Mutational analysis of a nanobody designed against a bacterial nucleotidyltransferase domain-containing protein

Target, a bacterial nucleotidyltransferase domain-containing protein: MLTQSDRQTVAEFTRRLKRTISVRDVRVFGSRARGNAAPDSGLDVFVVLESCTPELRQRINDIAWEVGFEDDKIISPLVATVDQLERGPFSASPLLLAIEQEGVRL

Starting nanobody: EVQLVESGGGLVQPGGSLTLSCAASGFTFTSYKMAWYRQAPGKKRELVAGIFRNGDTKYMDSVKGRFTISRDNAKNSVYLQMNSLRAEDTAVYYCAAWKKLSPDKEESIAYWGQGTLVTVSS

Folding the sequences together gives this model.
């Protein structure tokens, strides 16, 4: 179960993303979503975009580091496009299945 | 009284170097992580580099390899070495100190300096 502090951090990250990036979905996954994370472990955040460029990926990483620094958290974004979720190697990966089963939308 | 006083800004040619300094007083310096932010005209303030209490550092991607943040706990000072400067590095640079007041709460303290201007122009 996500802590209130974690939820607030992801909410701020999502808010900053949506100001300048067309984001289809944001979910927390991994040990924080399962509720068995160490207190200072990273926040794994799955971000789905319509399209992705190296510039958008860099912007997402910059936002994650800014919010993470300010909130004393490590935010680890995993970025995918809608097409990658539906087609290609990631669409059948064990990681995507885990995100679909355990991911938490805020 | 808490003070963060930046110095070292100025006019520099593209490709040049500057070292910014921030002298801190009025709080327990070693209890805070330190950072440099910058704000260019018409843009939002952005985090450039951070240094944690233990000396670990992080940088925005566009400055990695060019900028180095460091701290001297004995002098209550934080520094930003800026190399290979570009026109887009032109901004007012601010020193900031951050401390989380409680590990399980969202409360934190941030102190800010007044800023020092860096202009990169030919």

The site centers on a target helix that presents the aromatic residues W65 and F69 among the acidic D62, E66, E70 and D71. It continues through the loop residues D72 and K73 to I74 on a strand, and includes S5, Q8, E12 and R16 of the N-terminal helix. Numbering is sequential along each chain and follows no antibody scheme. All structures and effects on binding described here are computed predictions, not laboratory measurements. Each variant is made from, and compared with, the running best, which is initially the starting nanobody. Mutations always refer to the binder.

Variant 1 combines M34I, Y59R, W98H and E106S, and underperforms in silico. In the running best, CDR3 residues W98 and E106 respectively rest against target E70 and hydrogen-bond to target Q8, while M34 in CDR1 and Y59 in CDR2 only graze the site. The variant cannot be placed reliably on the target, so the loss cannot be traced to a particular contact.

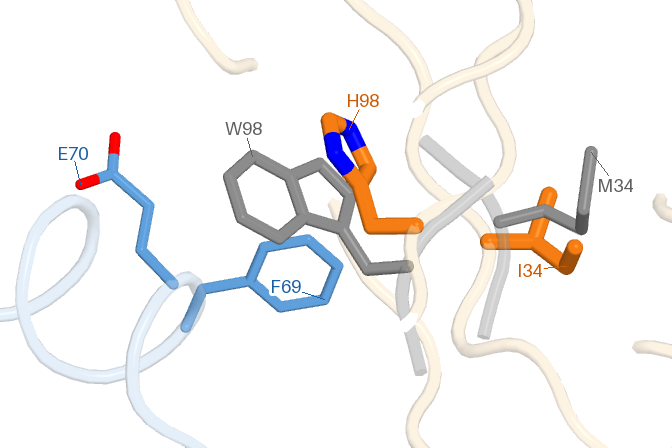
W98H and M34I beside target F69 and E70; in the close-ups, old side chains are gray, new ones orange and target residues blue. Throughout, dashed lines are the polar contacts of just the one model drawn; a bond that most other predictions lack is treated as absent in the text.

Variant 2, with M34I, G50R, I51T and K58N, is predicted to destabilize the complex. In the unmutated CDR2, K58 lies against target W65, G50 skims target W65 and F69, and I51 has no steady partner. Arginine at 50 may crowd the aromatic pair, but the variant has no dependable pose to support this inference.

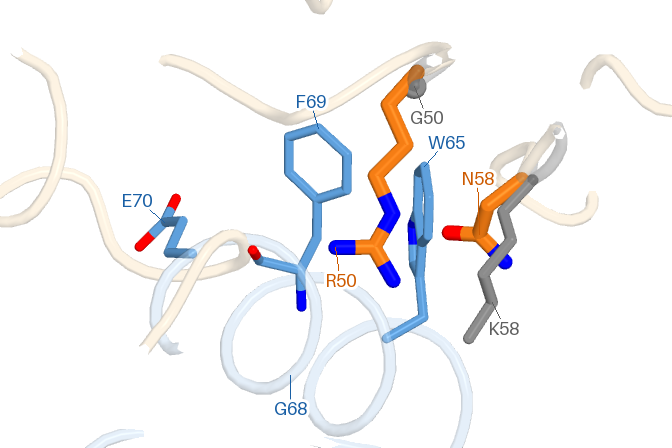
G50R and K58N, laid onto the earlier pose, with target W65, G68, F69 and E70.

Variant 3 carries F52Y and K58Y and underperforms the running best in silico. The original CDR2 side chains cover target F69 and W65, respectively. Tyrosine could in principle pack against either ring, but no convincing binding mode emerges, and the cause remains open.

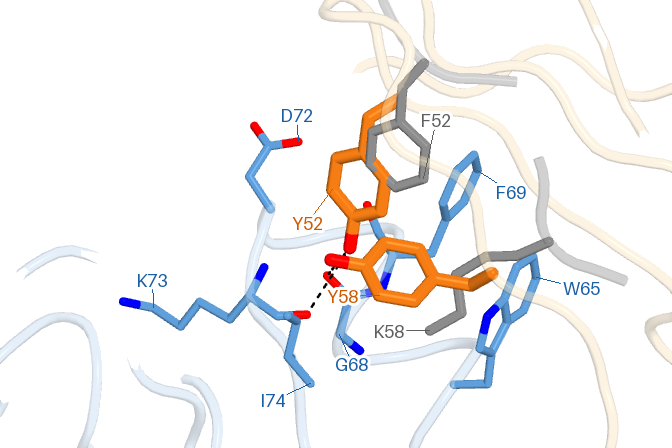
F52Y and K58Y near target W65, F69, D72 and I74.

Variant 4 introduces M34G and Y59L and performs about the same in silico, so neither is kept. M34 and Y59 make only glancing contact with target F69 and W65, which may explain the tolerance, although the variant's own placement is uncertain.

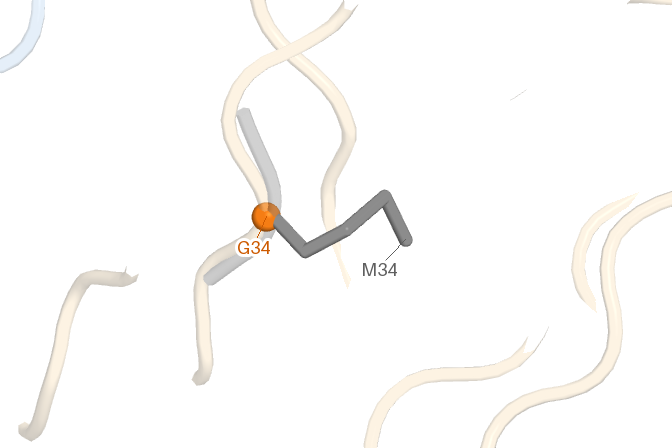
M34G, with no target residue close enough to be drawn.

In variant 5, the single mutation G50D is predicted to destabilize the complex. Glycine, which has no side chain, sits at the edge of target W65 and F69. The aspartate variant lacks a reliable pose; plausibly, added bulk and a charge that needs hydration suit this aromatic patch poorly.

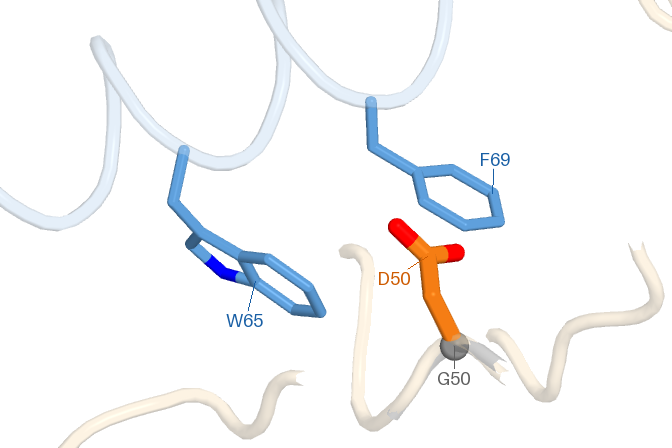
G50D, laid onto the earlier pose, with target W65 and F69.

Variant 6, F52N alone, underperforms in silico. F52 meets target F69 ring against ring, whereas the asparagine variant finds no well-defined position. A small polar amide probably cannot replace that nonpolar surface.

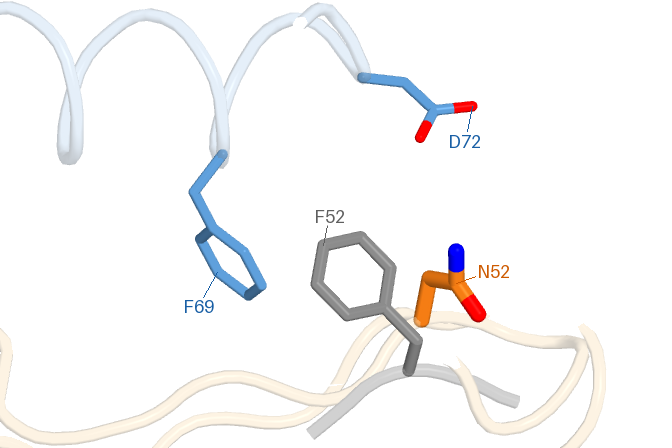
F52N beside target F69 and D72.

Variant 7 combines F52Y, Y59N, W98L and K100P, leaves predicted stability about unchanged, and is not retained. The pose shifts, but Y52 and L98 preserve the contacts with target F69 and E70, and N59 stays peripheral. In CDR3, P100 touches target D72 where K100 sat near the like-charged target K73, and K105 reaches target Q8. Framework E46 is also no longer close to target E66. Relieving these like-charge approaches brings no net benefit, perhaps because other changes offset it.

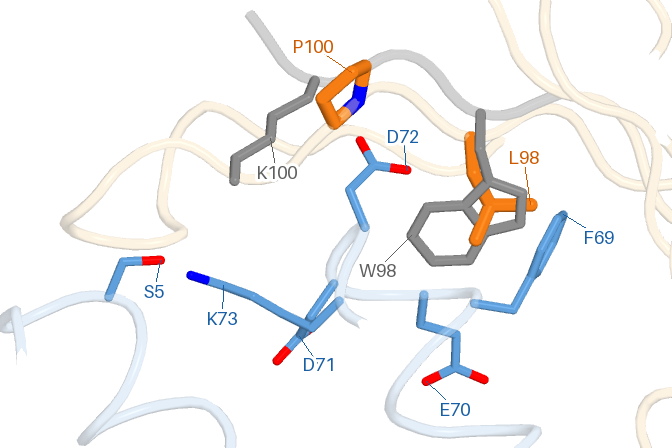
W98L and K100P with target S5 and F69 through K73.

Variant 8, carrying K33I, A35W, F52I and W98Y, is predicted to destabilize the complex. In the running best, A35 and F52 contact target F69, and W98 contacts target E70. CDR1 residue K33 lies along target F69, hydrogen-bonds to its backbone and forms a salt bridge with target D72. Isoleucine cannot supply those polar interactions, and tryptophan may not fit at 35, but without a trustworthy pose or separate variants neither can be blamed.

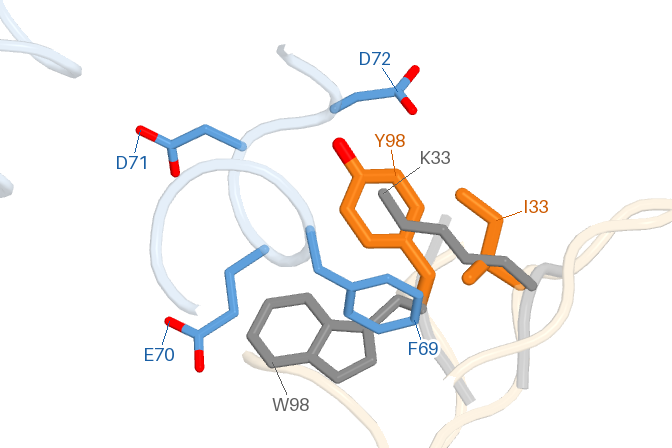
W98Y and K33I, laid onto the earlier pose, with target F69 through D72.

Variant 9 pairs Y59V with E106R and outperforms the running best by a wide margin in silico, replacing it. Position 59 remains marginal to target W65. Where E106 offered only a hydrogen bond to target Q8, R106 forms salt bridges with target E12, E70 and D71, packs along Q8, E12 and D71, and makes a backbone hydrogen bond with Q8. A long cationic side chain appears to suit this acidic cluster despite the nearby target R16. Elsewhere, binder K33 and L47 gain backbone hydrogen bonds with target E70 and W65, respectively, and W98 reaches target F69. Binder Y37 loses its hydrogen bond to target E70, while binder E46 and D61 no longer approach target acids.

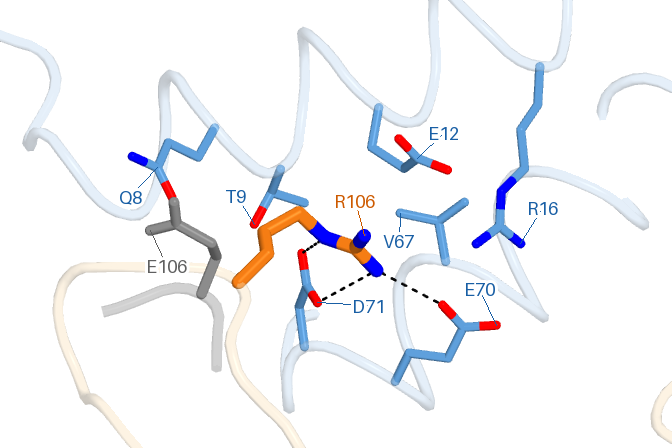
E106R, with the old binder laid onto the new pose, among target Q8, E12, R16, E70 and D71.

Variant 10 adds K33T and V59L and is predicted to destabilize the complex severely. K33 bonds to the backbone of target F69 and E70 and pairs with target D72; threonine is short and uncharged, and the variant has no settled pose. Since V59 hardly meets the target, losing the lysine is the likelier cause, though it is not tested alone.

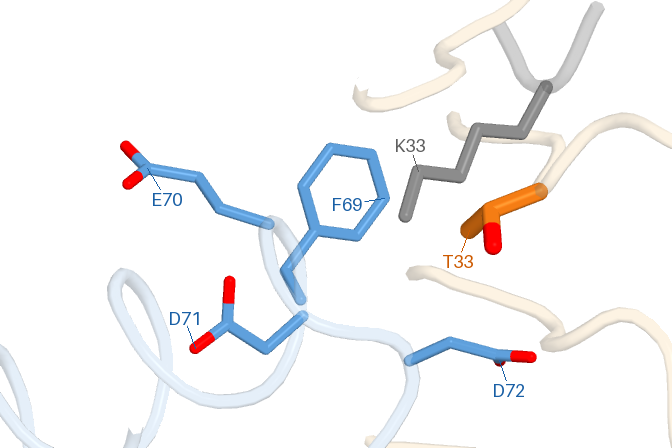
K33T beside target F69, E70, D71 and D72.

Variant 11, K58G, is predicted to stabilize the complex and becomes the running best. Glycine gives up most of the lysine's contact with target W65, yet binder D61 gains a hydrogen bond to target N61, and binder D104 a backbone hydrogen bond with target Q8. The local contacts do not explain the gain; removing the lysine may let the nanobody settle differently.

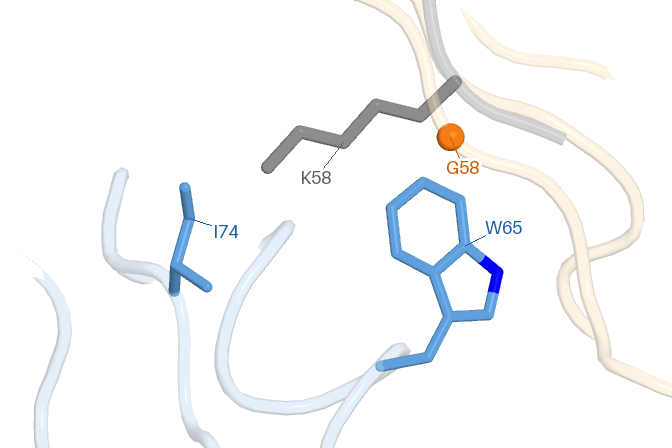
K58G near target W65 and I74.

Variant 12, with V59Y and K105T, is about level with the running best in silico and is set aside. Old and new residues alike only brush target W65 from position 59 and target Q8 from 105, although binder D104 loses its bond to Q8. That tyrosine returns without evident cost suggests that E106R accounts for the gain in variant 9.

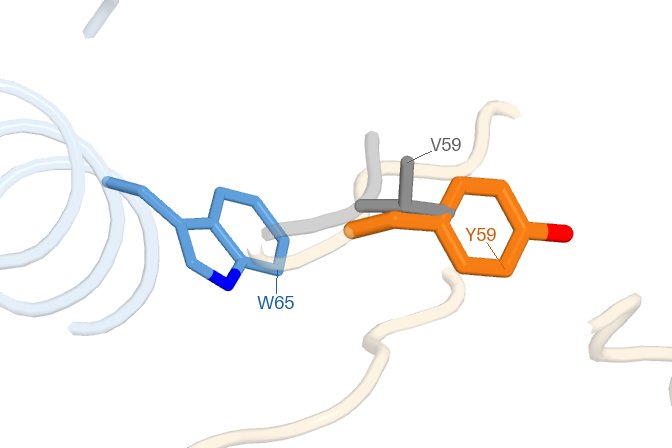
V59Y beside target W65.

In variant 13, W98I has little predicted effect on stability and is not adopted. Tryptophan rests on target F69 and E70, whereas isoleucine scarcely reaches F69. Binder L47 also loses its hydrogen bond with target W65, and R106 its packing against target Q8. These contacts appear dispensable here.

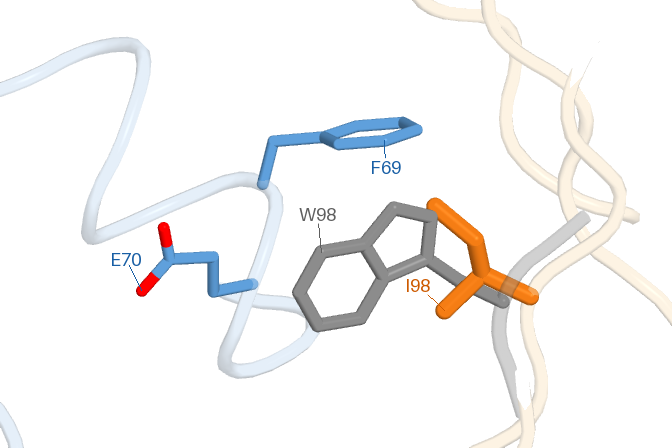
W98I beside target F69 and E70.

Variant 14 combines G50D, G58Y, R106L and S108T and underperforms by a large margin in silico. Leucine cannot reproduce the salt bridges of R106, and G50D is already unfavorable alone in the starting design. G58 and CDR3 residue S108 only skirt target W65 and E70. With no credible pose for the variant, the contributions remain unresolved.

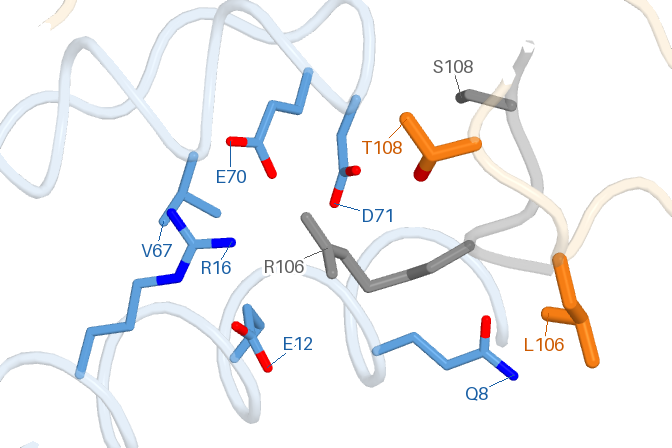
R106L and S108T, laid onto the earlier pose, with target Q8, E12, R16, E70 and D71.

Variant 15 joins V59Y and W98I and roughly matches the running best in silico, leaving it in place. Y59 remains at the fringe of target W65, I98 gives up the tryptophan's packing, and binder L47 again loses its bond with W65. The two mutations thus seem tolerated together.

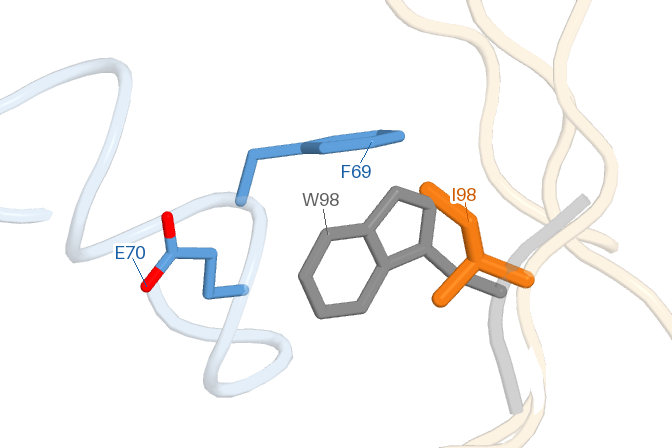
W98I with target F69 and E70.

Variant 16, comprising V59L, K100Y, D104T and R106Q, is predicted to destabilize the complex greatly. Q106 hydrogen-bonds to target S5 and touches Q8, but the salt bridges to target E12, E70 and D71 disappear. Y100 trades the lysine's contact with target D71 for contacts with S5 and D72, T104 loses the bond to target Q8, and L59 stays peripheral. A new salt bridge from binder R53 to target D72 evidently does not compensate. Loss of positive charge facing the acidic cluster is a reasonable explanation, although no mutation is isolated.

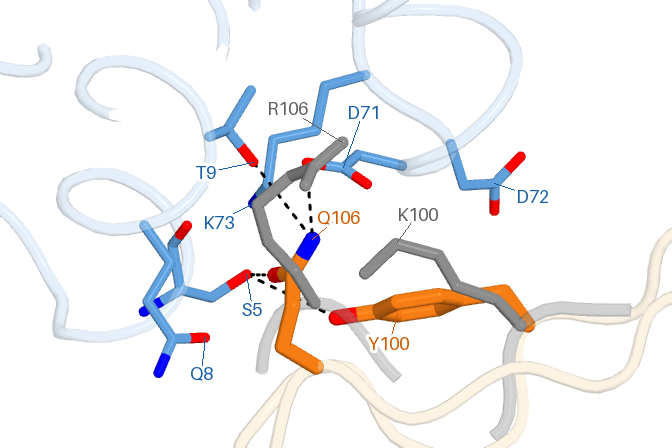
R106Q and K100Y, with the old binder laid onto the new pose, near target S5, Q8, D71 and D72.

Variant 17 carries D56I, G58F, V59Y and W98I, outperforms the running best in silico, and takes its place. In CDR2, I56 contacts target I74 where aspartate had no steady partner, and F58 lies against target W65 and F69 where glycine offered little. Y59 and I98 make only faint contact. Binder F52 extends to target W65 and I74 and framework M60 to target D62, while framework L47 withdraws from W65 and F69. Because V59Y and W98I are neutral together in variant 15, the gain probably comes from added nonpolar packing at 56, 58 or both.

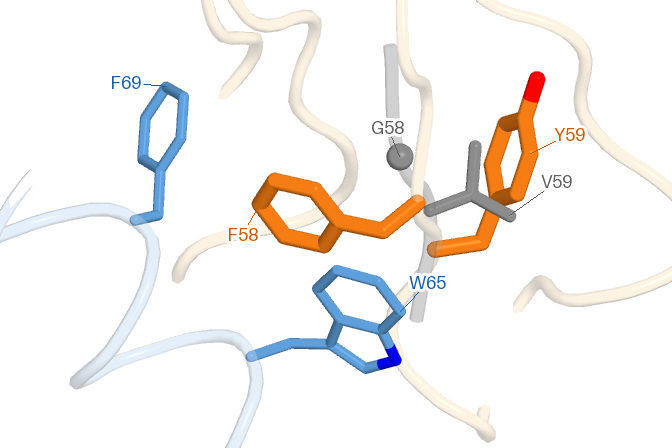
G58F and V59Y beside target W65 and F69.

Variant 18, with F52N, Y59L, P103Q and S108N, underperforms heavily in silico. In the running best, F52 nestles among target W65, F69, D72 and I74, and CDR3 residue P103 makes a backbone hydrogen bond with target S5; Y59 and S108 are peripheral. The variant cannot be positioned with confidence. The result agrees with that of F52N alone, though replacing the rigid proline may also contribute.

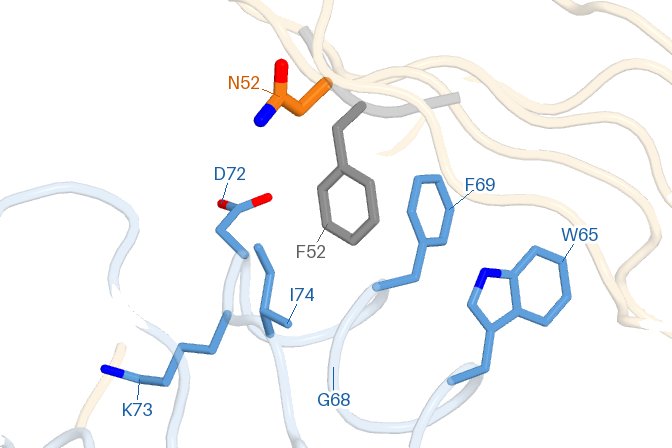
F52N among target W65, F69, D72 and I74.

The overall best is variant 17, which differs from the starting nanobody by D56I, K58F, W98I and E106R. It far outperforms the start in silico, and its interface is predicted with confidence.

Final nanobody: EVQLVESGGGLVQPGGSLTLSCAASGFTFTSYKMAWYRQAPGKKRELVAGIFRNGITFYMDSVKGRFTISRDNAKNSVYLQMNSLRAEDTAVYYCAAIKKLSPDKRESIAYWGQGTLVTVSS

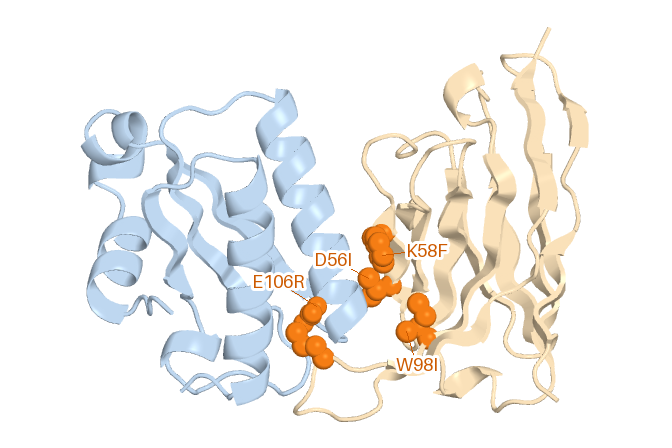
The whole final complex, with the target pale blue, the binder pale orange and side chains that differ from the start as orange spheres.

Against this target, the predictions favor long cationic side chains facing the acidic residues and nonpolar side chains covering the aromatic patch. Arginine at binder position 106 lies against target E12 and pairs with E70 and D71, while lysine at 33 engages target D72 and the backbone of F69 and E70. Phenylalanine at 52, with the combination of isoleucine at 56 and phenylalanine at 58, covers target W65, F69 and I74. A ring at 58 is no guarantee, since glycine also improves on lysine and tyrosine appears only in unfavorable combinations. Binder positions 59 and 98 tolerate several side chains, and the best design keeps small residues at 35 and 50. The predictions disfavor aspartate at 50 and asparagine at 52 and, on the evidence of combined mutations, replacing the positive charge at 33 or 106 with a neutral side chain.